Reshaping a nanobody against a DUF4326 protein

The binder covers a surface of helices and loops, where charged side chains flank a stretch of nonpolar and aromatic ones. The target is a DUF4326 domain-containing protein from Bacteroidetes bacterium ADurb.Bin028, and the binder is a nanobody. Every structure and every effect on binding described here is computed, not measured.

Target sequence: MKRVQRKRTKGYRIPENTKYVGRPTKWGNPFRVEDLGAEESVKRYKECILNNAMCYYYIDEIEASIQFDRFKWMSENLEQLRGFDLACFCSLSVPCHADALIELLS

Starting nanobody: QVQLVESGGGLVQSGDSLRLSCTASGRISNFLVIGWYRQAPGKRRELVADISFIDSTTYADSVKGRFTISRDNTKDTVYLQMNSLKPEDTAVYYCNAWDPTNRRLYWGKGTQVTVSS

Co-folded model of the target and the binder:
């Protein structure tokens, strides 16, 4: 499994045997880089999948409940990604939640 | 209903330290995450730091290396040690606690921290 950068250029197509894991998919990372930095954002994402009892960053009760359910779903469905390369818009030179997903499936 | 009460705020000078406390009326071990947030005038409320029931911690970039979150379950209290305070740390500081069993998010009423230059 490897990261693939999805390009924004017209006509770009995601390679075969590749799943897009960015927003608005259920795999999207809700922890904003501008709030936490890339490393901490990815760390929180990974921890919330590993232990959905550790979901954090709750300002709004409705959002908290939605994100808790999403991370529970991700933890139960992580195996769906096995065997695919993972695409997001993030540059390959920065930490991304796709790295966390690849690591969890290692 | 759980109540959260913040204390320890005040007026200090740049470079000073303060320790905030957040005390719960119930057991803090019943919450997955307890966090400190802050809101300055004209800004949205933002995460400062949080701590999970297994002591995993998260810090906002702006406070890393200066602030430390900790908890004492025997006192049902979470602390925020704030060192090397700057004027941009001026805000009302709130604690919150997430209870996923009941899907309830509890907030304290806040404590003011003011850092003068």
């Amino acid at each position: 499994m490897k990261r693939v950068q999805r390009k924004r250029t017209k006509g770009y197509r995601i390679p075969e045997n590749t799943k897009y894991v960015g927003r608005p998919t259920k795999w999207g990372n809700p922890f904003r880089v501008e709030d936490l930095g890339a490393e901490e954002s990815v760390k929180r994402y990974k921890e919330c999948i590993l232990n959905n009892a550790m979901c954090y960053y709750y300002i709004d009760e409705i959002e908290a409940s939605i994100q808790f359910d999403r991370f529970k779903w991700m933890s139960e469905n992580l195996e769906q990604l096995r065997g695919f390369d993972l695409a997001c818009f993030c540059s390959l030179s920065v930490p991304c939640h796709a790295d966390a997903l690849i690591e969890l499936l290692s | 209903q759980v109540q959260l009460v913040e204390s320890g705020g005040g007026l200090v000078q740049s470079g000073d330290s303060l320790r905030l406390s957040c005390t719960a009326s119930g057991r803090i071990s019943n919450f997955l995450v307890i966090g400190w947030y802050r809101q300055a005038p004209g800004k949205r409320r933002e995460l400062v730091a949080d701590i999970s029931f297994i002591d995993s911690t998260t810090y906002a970039d702006s406070v890393k290396g200066r602030f430390t979150i900790s908890r004492d379950n025997t006192k049902d209290t979470v602390y925020l040690q704030m060192n090397s305070l700057k004027p941009e740390d001026t805000a009302v500081y709130y604690c919150n606690a997430w209870d996923p069993t009941n899907r309830r998010l509890y907030w304290g009423k806040g404590t003011q921290v003011t850092v003068s230059s």

Residues are numbered sequentially along each chain, not by an antibody scheme. At the outset, the binder's CDR2 loop lies against target E40, K43, R44 and E47, and CDR3 against the helix running from target E61 to D69. CDR1 and the framework cover the loop between them. All changes are in the binder, and each variant is built on the baseline, the best design so far.

The first variant combines T to G at position 57 in CDR2 with R to Y at position 103 in CDR3. The backbone of T57 hydrogen-bonds to target K43, while R103 has a hydrogen bond to target S65 and a salt bridge to D69. It would seem that the pair leaves predicted affinity far lower, with no reliable placement on the target. Tyrosine cannot supply the salt bridge, and glycine may loosen CDR2.

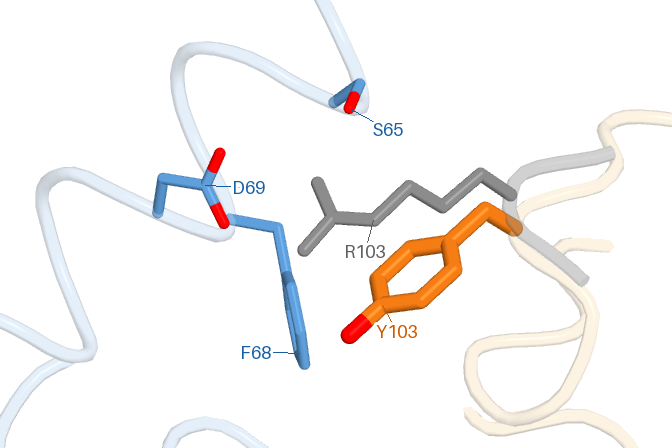
R to Y at position 103, overlaid on the baseline pose near target S65, F68 and D69, with the old side chain gray, the new one orange and target residues blue. Only one of the repeated predictions is pictured each time, with dashes for its possible hydrogen bonds; only those that persist from model to model count as bonds in the text.

Another variant has I to Y at position 54, Y to R at position 59 and R to E at position 103. In CDR2, I54 grazes target N51 and Y59 grazes L36 and E40; R103 pairs with target D69. For this variant, predicted binding deteriorates sharply, and no dependable pose emerges. Glutamate would face D69 with a like charge, a plausible cause, though the other changes may contribute.

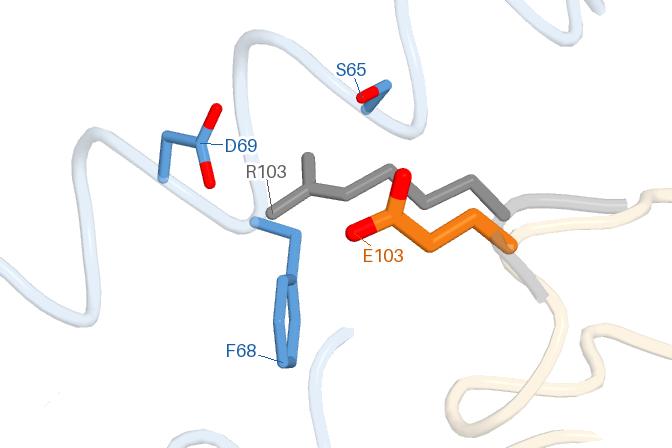
R to E at position 103, overlaid on the baseline pose near target S65, F68 and D69.

Next, Y to R at position 59 is paired with L to K at position 32 in CDR1. Y59 lightly touches target L36 and E40, and L32 rests against target A53 and F68. Bearing these substitutions, the binder is predicted to bind with about unchanged strength, and the baseline stays. K32 only brushes target A53, and R59 brushes L36. Neither original side chain appears essential.

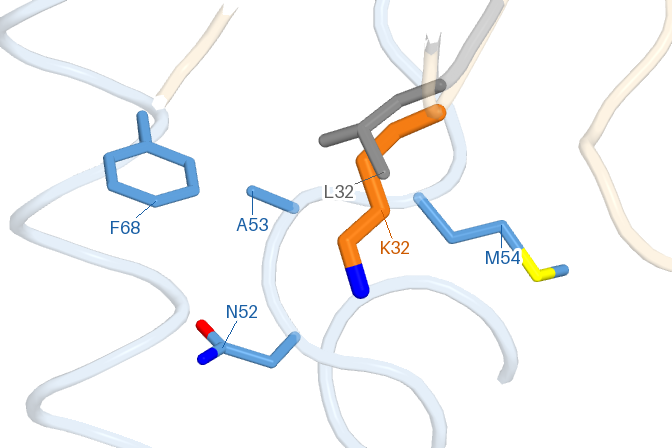
L to K at position 32, with target A53, M54 and F68.

Within CDR2, D to E at position 50 comes with S to E at position 52. D50 forms a salt bridge with target R44, whereas S52 has no lasting contact. Here, computed binding falls far below the baseline, and the complex cannot be modelled with confidence. Keeping the charge at 50 is not enough in this pair: the longer side chain may fit poorly, or E52 may repel target E47.

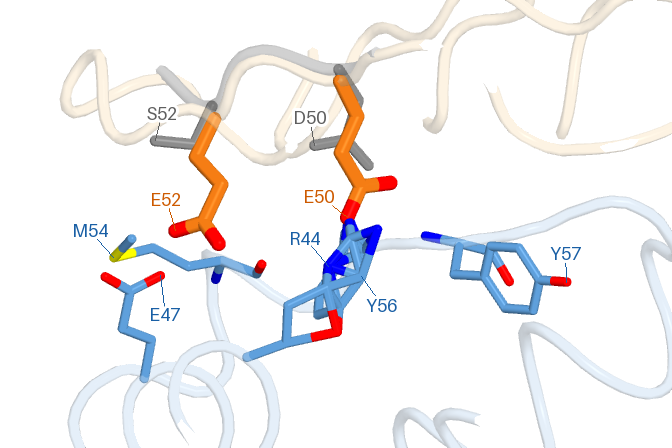
D to E at position 50 and S to E at position 52, overlaid on the baseline pose near target R44, E47 and M54.

One variant spans the three loops, with L to G at position 32, F to N at position 53 and R to K at position 104. L32 lies against target A53 and F68, F53 skims target N51, A53 and M54, and R104 forms a salt bridge with target E61. Per the model, binding moves upward, and all three changes enter the baseline.

N53 now hydrogen-bonds to target N51, while G32 and K104 make only faint contacts. Elsewhere, the backbone of binder Y59 bonds to target E40, binder K64 trades its bond to the target L36 backbone for a salt bridge with E40, and binder W98 reaches target Y56. A small amide may suit N51 better than a loosely placed ring, but no single change can take the credit.

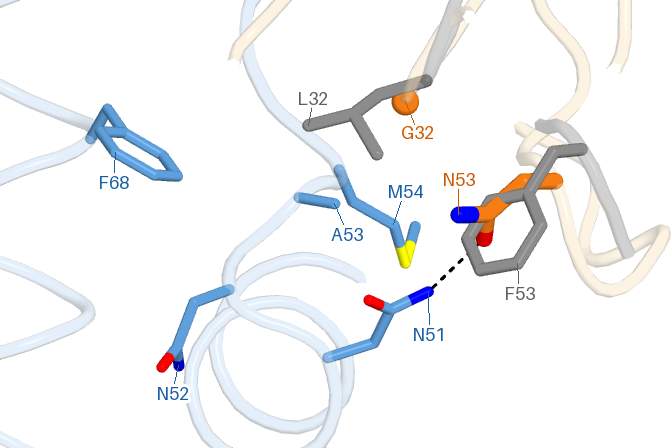
L to G at position 32 and F to N at position 53, with target N51, A53, M54 and F68.

On this baseline, D to Q at position 50 joins T to R at position 58. Both original CDR2 residues engage target R44, D50 by a salt bridge and T58 by a hydrogen bond, and T58 also nestles against target L36 and E40. Introduced together, the changes severely compromise predicted affinity and leave the pose unresolved. Removing a negative charge and adding a positive one beside R44 probably turns attraction into repulsion.

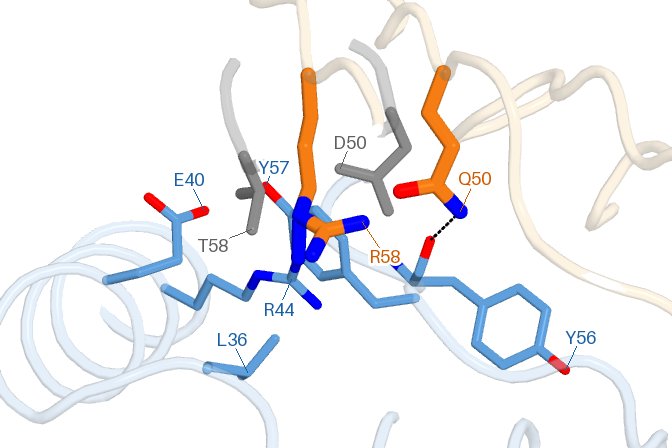
T to R at position 58 and D to Q at position 50, with target L36, E40 and R44.

S to E at position 56 in CDR2 is then combined with R to Y at position 103. S56 hydrogen-bonds to target E47, and R103 contacts target S65, F68 and D69. The model suggests that this leaves affinity much lower, and it offers no trustworthy pose. Each change could hurt, since E56 puts an acid beside an acid and Y103 gives up the pairing with D69.

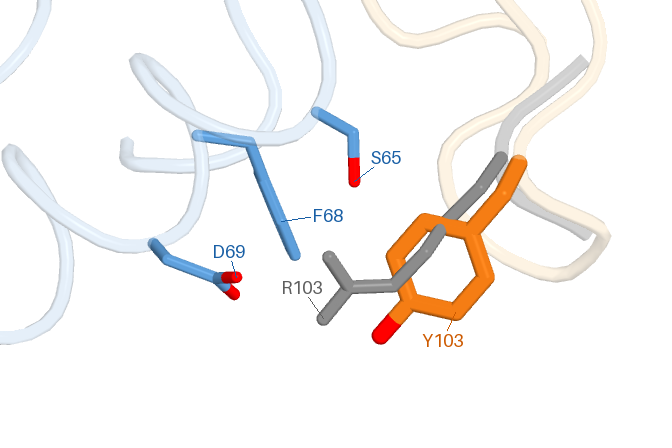
R to Y at position 103, overlaid on the baseline pose beside target S65, F68 and D69.

The next variant carries S to I at position 52 and P to Y at position 100 in CDR3. In this baseline S52 touches target M54, and P100 sits against target A53 and F68. For this pair, binding is expected to deteriorate greatly. I52 meets target R44, and Y100 keeps contact with F68 alone. Binder T58 loses its packing against R44, and the backbone bonds from binder Y59 to target E40 and binder D61 to target D35 disappear. Added bulk may be prying this edge away.

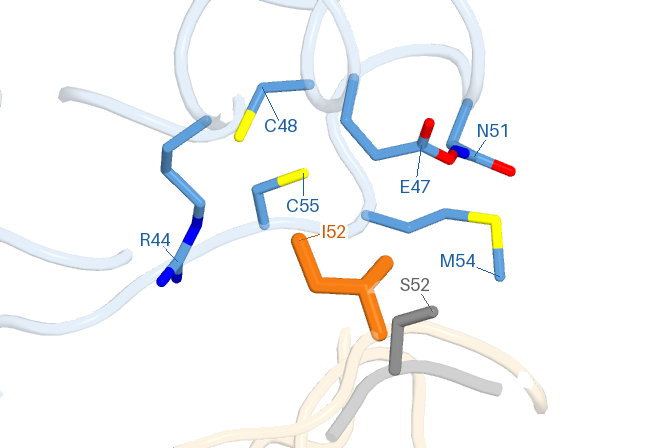
S to I at position 52, with target R44, E47 and M54.

S to W at position 56 accompanies W to H at position 98 in CDR3. S56 bonds to target E47, while W98 spreads across target Y56, A64, S65 and F68. With these substitutions, the binder is predicted to bind far less strongly and has no well-defined pose. Histidine offers less nonpolar surface than tryptophan, and a large ring at 56 may crowd E47.

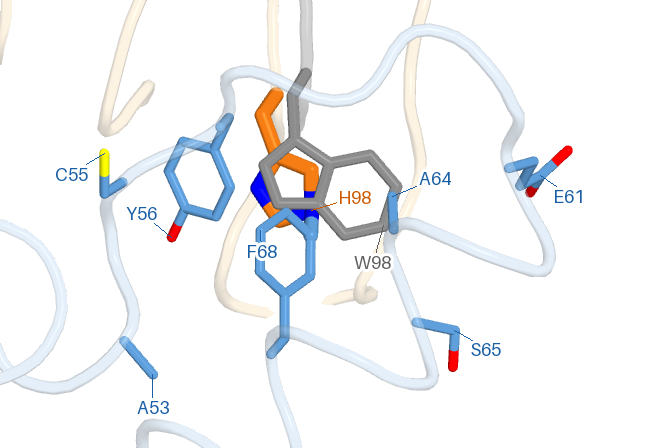
W to H at position 98, with target Y56, A64, S65 and F68.

A further variant has S to D at position 52, T to A at position 58 and K to R at position 104. S52 touches target M54, T58 engages target L36, E40 and R44, and K104 grazes target E61. The prediction: binding drops steeply against the baseline. R104 regains its salt bridge with E61, but D52 sits near the like charge of target E47, and A58 retains only E40. Binder Y59 and K64 also lose their bonds to E40. The losses around CDR2 seem to outweigh the recovered bridge.

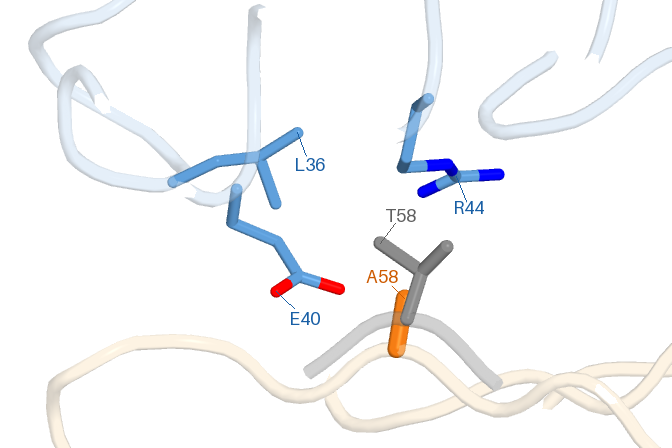
T to A at position 58, with target L36, E40 and R44.

Two neighbors change together in T to K at position 57 and T to N at position 58. T57 bonds through its backbone to target K43, and T58 hydrogen-bonds to target R44 while touching L36 and E40. In the model, binding moves a long way downward. K57 keeps the backbone bond, but N58, though still against E40 and R44, loses the hydrogen bond and the L36 contact. Binder Y37, Y59 and D61 lose hydrogen bonds too. Threonine's compact pairing of hydroxyl and methyl may be hard to replace at 58, and lysine adds positive charge near K43.

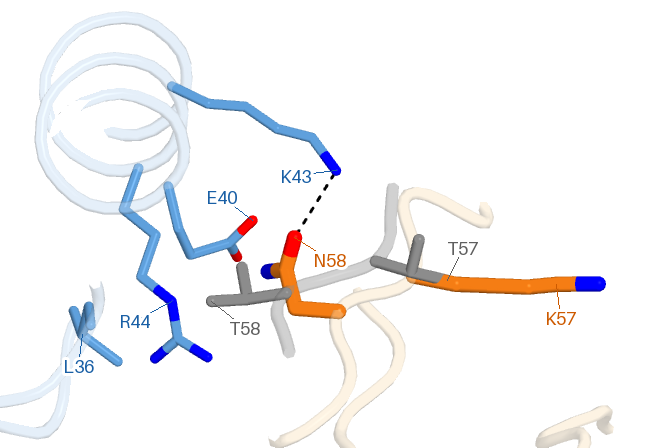
T to N at position 58 and T to K at position 57, with target L36, E40, K43 and R44.

Tyrosine enters twice in S to Y at position 52 and W to Y at position 98. S52 touches target M54, and W98 covers target Y56, A64, S65 and F68. Together, the changes give a reduced predicted affinity. Y52 lies against target R44 and E47 and hydrogen-bonds to E47, but Y98 reaches only A64. Binder N53 loses its hydrogen bond to target N51, and binder T58 its packing against E40 and R44. The new bond apparently does not repay these losses.

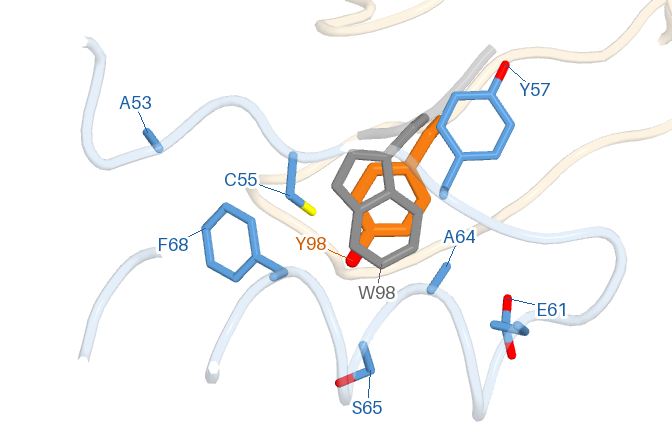
W to Y at position 98, with target A64, S65 and F68.

S to Q at position 56 is tested with N to S at position 96 in CDR3. S56 hydrogen-bonds to target E47, and N96 makes no persistent contact. It would seem that these changes leave predicted affinity higher, and both pass into the baseline. Q56 rests against E47 without that hydrogen bond, S96 stays clear of the target, and binder L105 gains contact with target D60. The contacts do not clearly explain the gain or show which change supplies it.

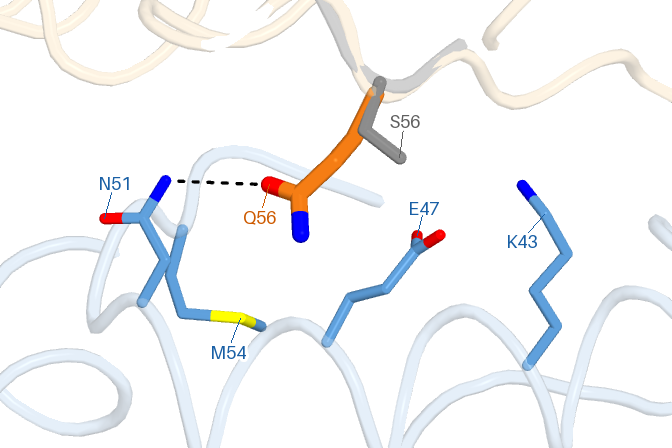
S to Q at position 56, with target K43, E47 and N51.

From there, a variant combines D to W at position 50, W to S at position 98 and R to F at position 103. D50 pairs with target R44, W98 covers target A64, S65 and F68, and R103 pairs with target D69. For this variant, modelled binding deteriorates drastically, with no credible pose. Giving up charge pairs at both ends along with a broad aromatic contact probably leaves too little to orient the binder.

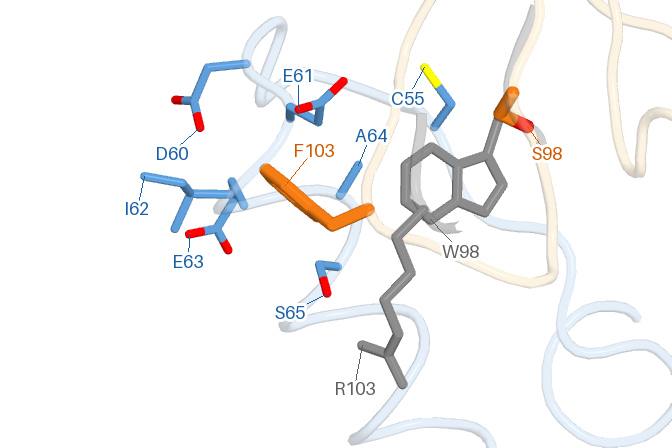
R to F at position 103 and W to S at position 98, overlaid on the baseline pose near target E61, A64 and S65.

In CDR3, R to L at position 103 comes with L to R at position 105. R103 contacts target S65, F68 and D69; L105 lies against target D60 and E61 and bonds to E61 through its backbone. Bearing this exchange, the binder is expected to bind much less strongly, and its placement is uncertain. The net charge is unchanged, which suggests that where the arginine sits matters, though losing L105 may also count.

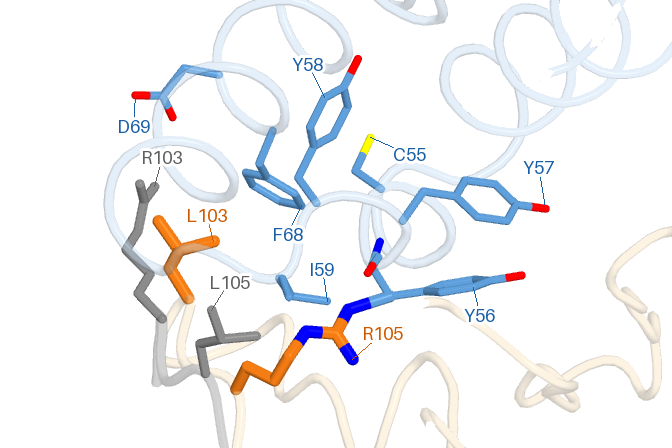
L to R at position 105 and R to L at position 103, with target Y57, I59, F68 and D69.

Another combination is Y to H at position 59, S to F at position 96 and W to G at position 98. The Y59 backbone bonds to target E40, S96 has no stable contact, and W98 covers target A64, S65 and F68. Here, computed binding falls well short of the baseline. The binder adopts a different pose, with H59 out of steady contact, F96 brushing target N51 and M54, and G98 brushing target Y57. A ring at 96 does not appear to replace the one removed from 98.

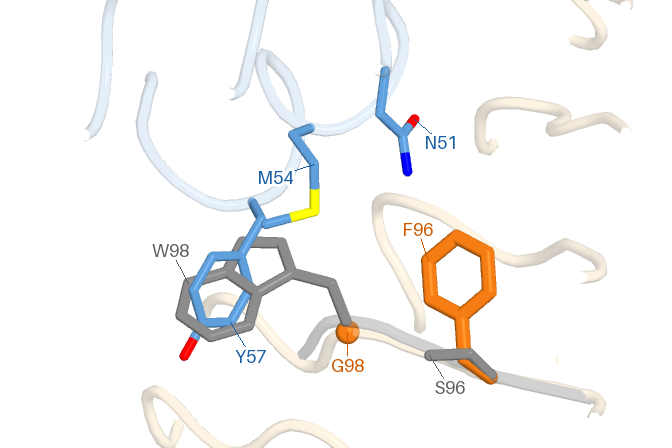
W to G at position 98 and S to F at position 96, with the baseline binder overlaid on the new pose near target N51, M54 and Y57.

G to F at position 32 is joined by Q to H at position 56 and W to N at position 98. G32 skims target A53, Q56 rests on target E47, and W98 lies over target A64, S65 and F68. Per the model, binding moves sharply downward, and no convincing pose is found. Loss of the tryptophan's broad face is a likely contributor, although either new ring could also fit badly.

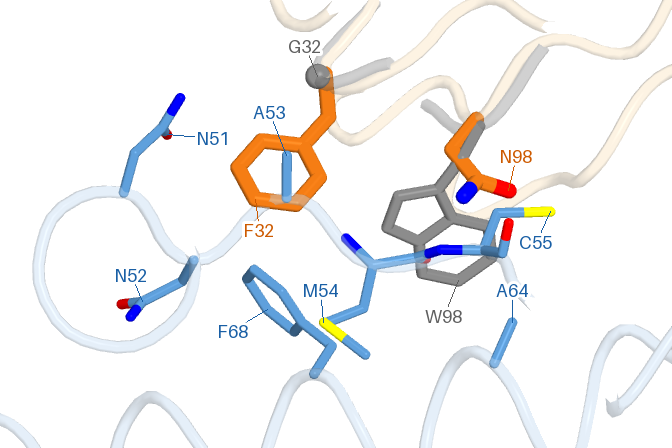
W to N at position 98 and G to F at position 32, overlaid on the baseline pose near target A53, M54, A64 and F68.

D to A at position 50 is paired with Q to L at position 56. D50 holds the salt bridge to target R44, and Q56 lies against target E47. Introduced into the binder, these changes badly compromise predicted affinity. The pose shifts, bringing A50 against target Y56 and L56 just within reach of target N51. Binder T57 and T58 lose their hydrogen bonds to target K43 and R44, despite new contacts nearer target M54. With nonpolar groups facing a charged helix, CDR2 seems to slide toward the neighboring loop.

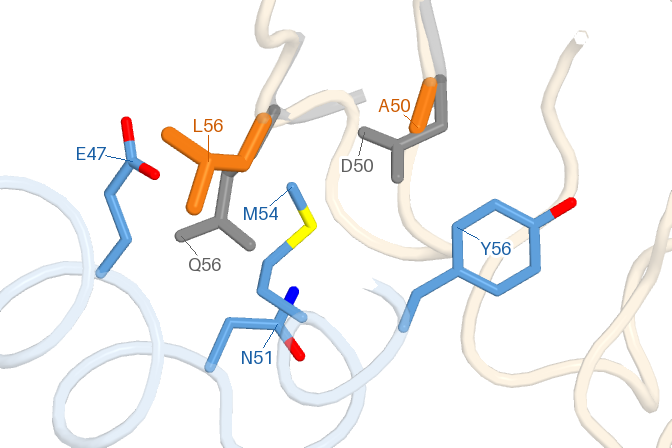
Q to L at position 56 and D to A at position 50, with the baseline binder overlaid on the new pose near target E47, N51, M54 and Y56.

Y to F at position 59 is combined with L to Y at position 105. Y59 bonds through its backbone to target E40; L105 does likewise with target E61 and also touches D60. The model suggests that the pair leaves affinity far lower, with no secure pose. Since position 59 tolerates arginine in an earlier variant, crowding by Y105 is the likelier cause, though this remains an inference.

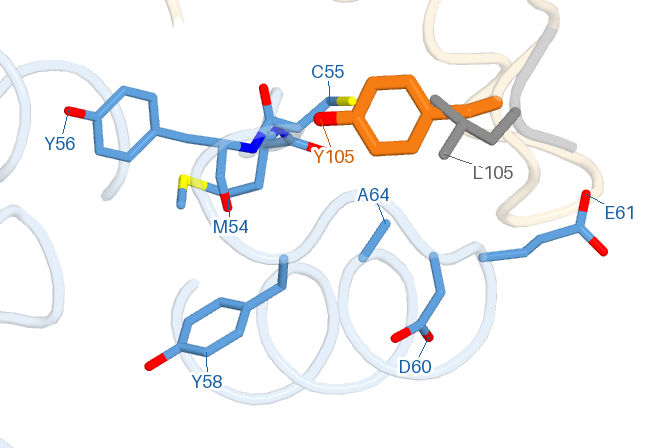
L to Y at position 105, overlaid on the baseline pose near target Y56, D60, E61 and A64.

The best design overall carries L to G at position 32, F to N at position 53, S to Q at position 56, N to S at position 96 and R to K at position 104. It is predicted to bind far better than the starting nanobody, and its modelled interface is moderately confident.

Final nanobody: QVQLVESGGGLVQSGDSLRLSCTASGRISNFGVIGWYRQAPGKRRELVADISNIDQTTYADSVKGRFTISRDNTKDTVYLQMNSLKPEDTAVYYCSAWDPTNRKLYWGKGTQVTVSS

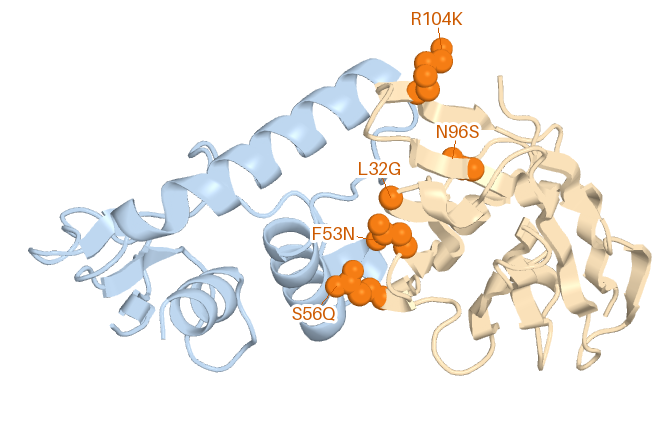
The final complex, with the target pale blue, the binder pale orange and the side chains that differ from the start as orange spheres.

The predictions favor a binder that matches charge at both ends of this surface and covers the middle with nonpolar side chains. In CDR2, that means a short acid at position 50 for target R44, threonine at 58 for L36, E40 and R44, and backbone bonds from 57 and 59 to K43 and E40. A small residue at 52 and neutral amides at 53 and 56 suit the region of target N51 and E47, while CDR1 can do without a large side chain at 32.

In CDR3, the predictions favor tryptophan at 98 and proline at 100 against the target patch formed by A64, S65 and F68, arginine at 103 for D69, and leucine at 105 beside D60 and E61. Binder K104 pairs with target E61 in the final model, while framework K64 pairs with target E40, and framework Y37, R45 and W107 surround target I59.

The predictions disfavor acids near target E47 or D69, positive charge beside target R44, added bulk at binder positions 52 and 105, and replacement of binder D50, T58, W98 or R103. Because every variant combines changes, these preferences rest on recurring patterns and remain inferences for any single position.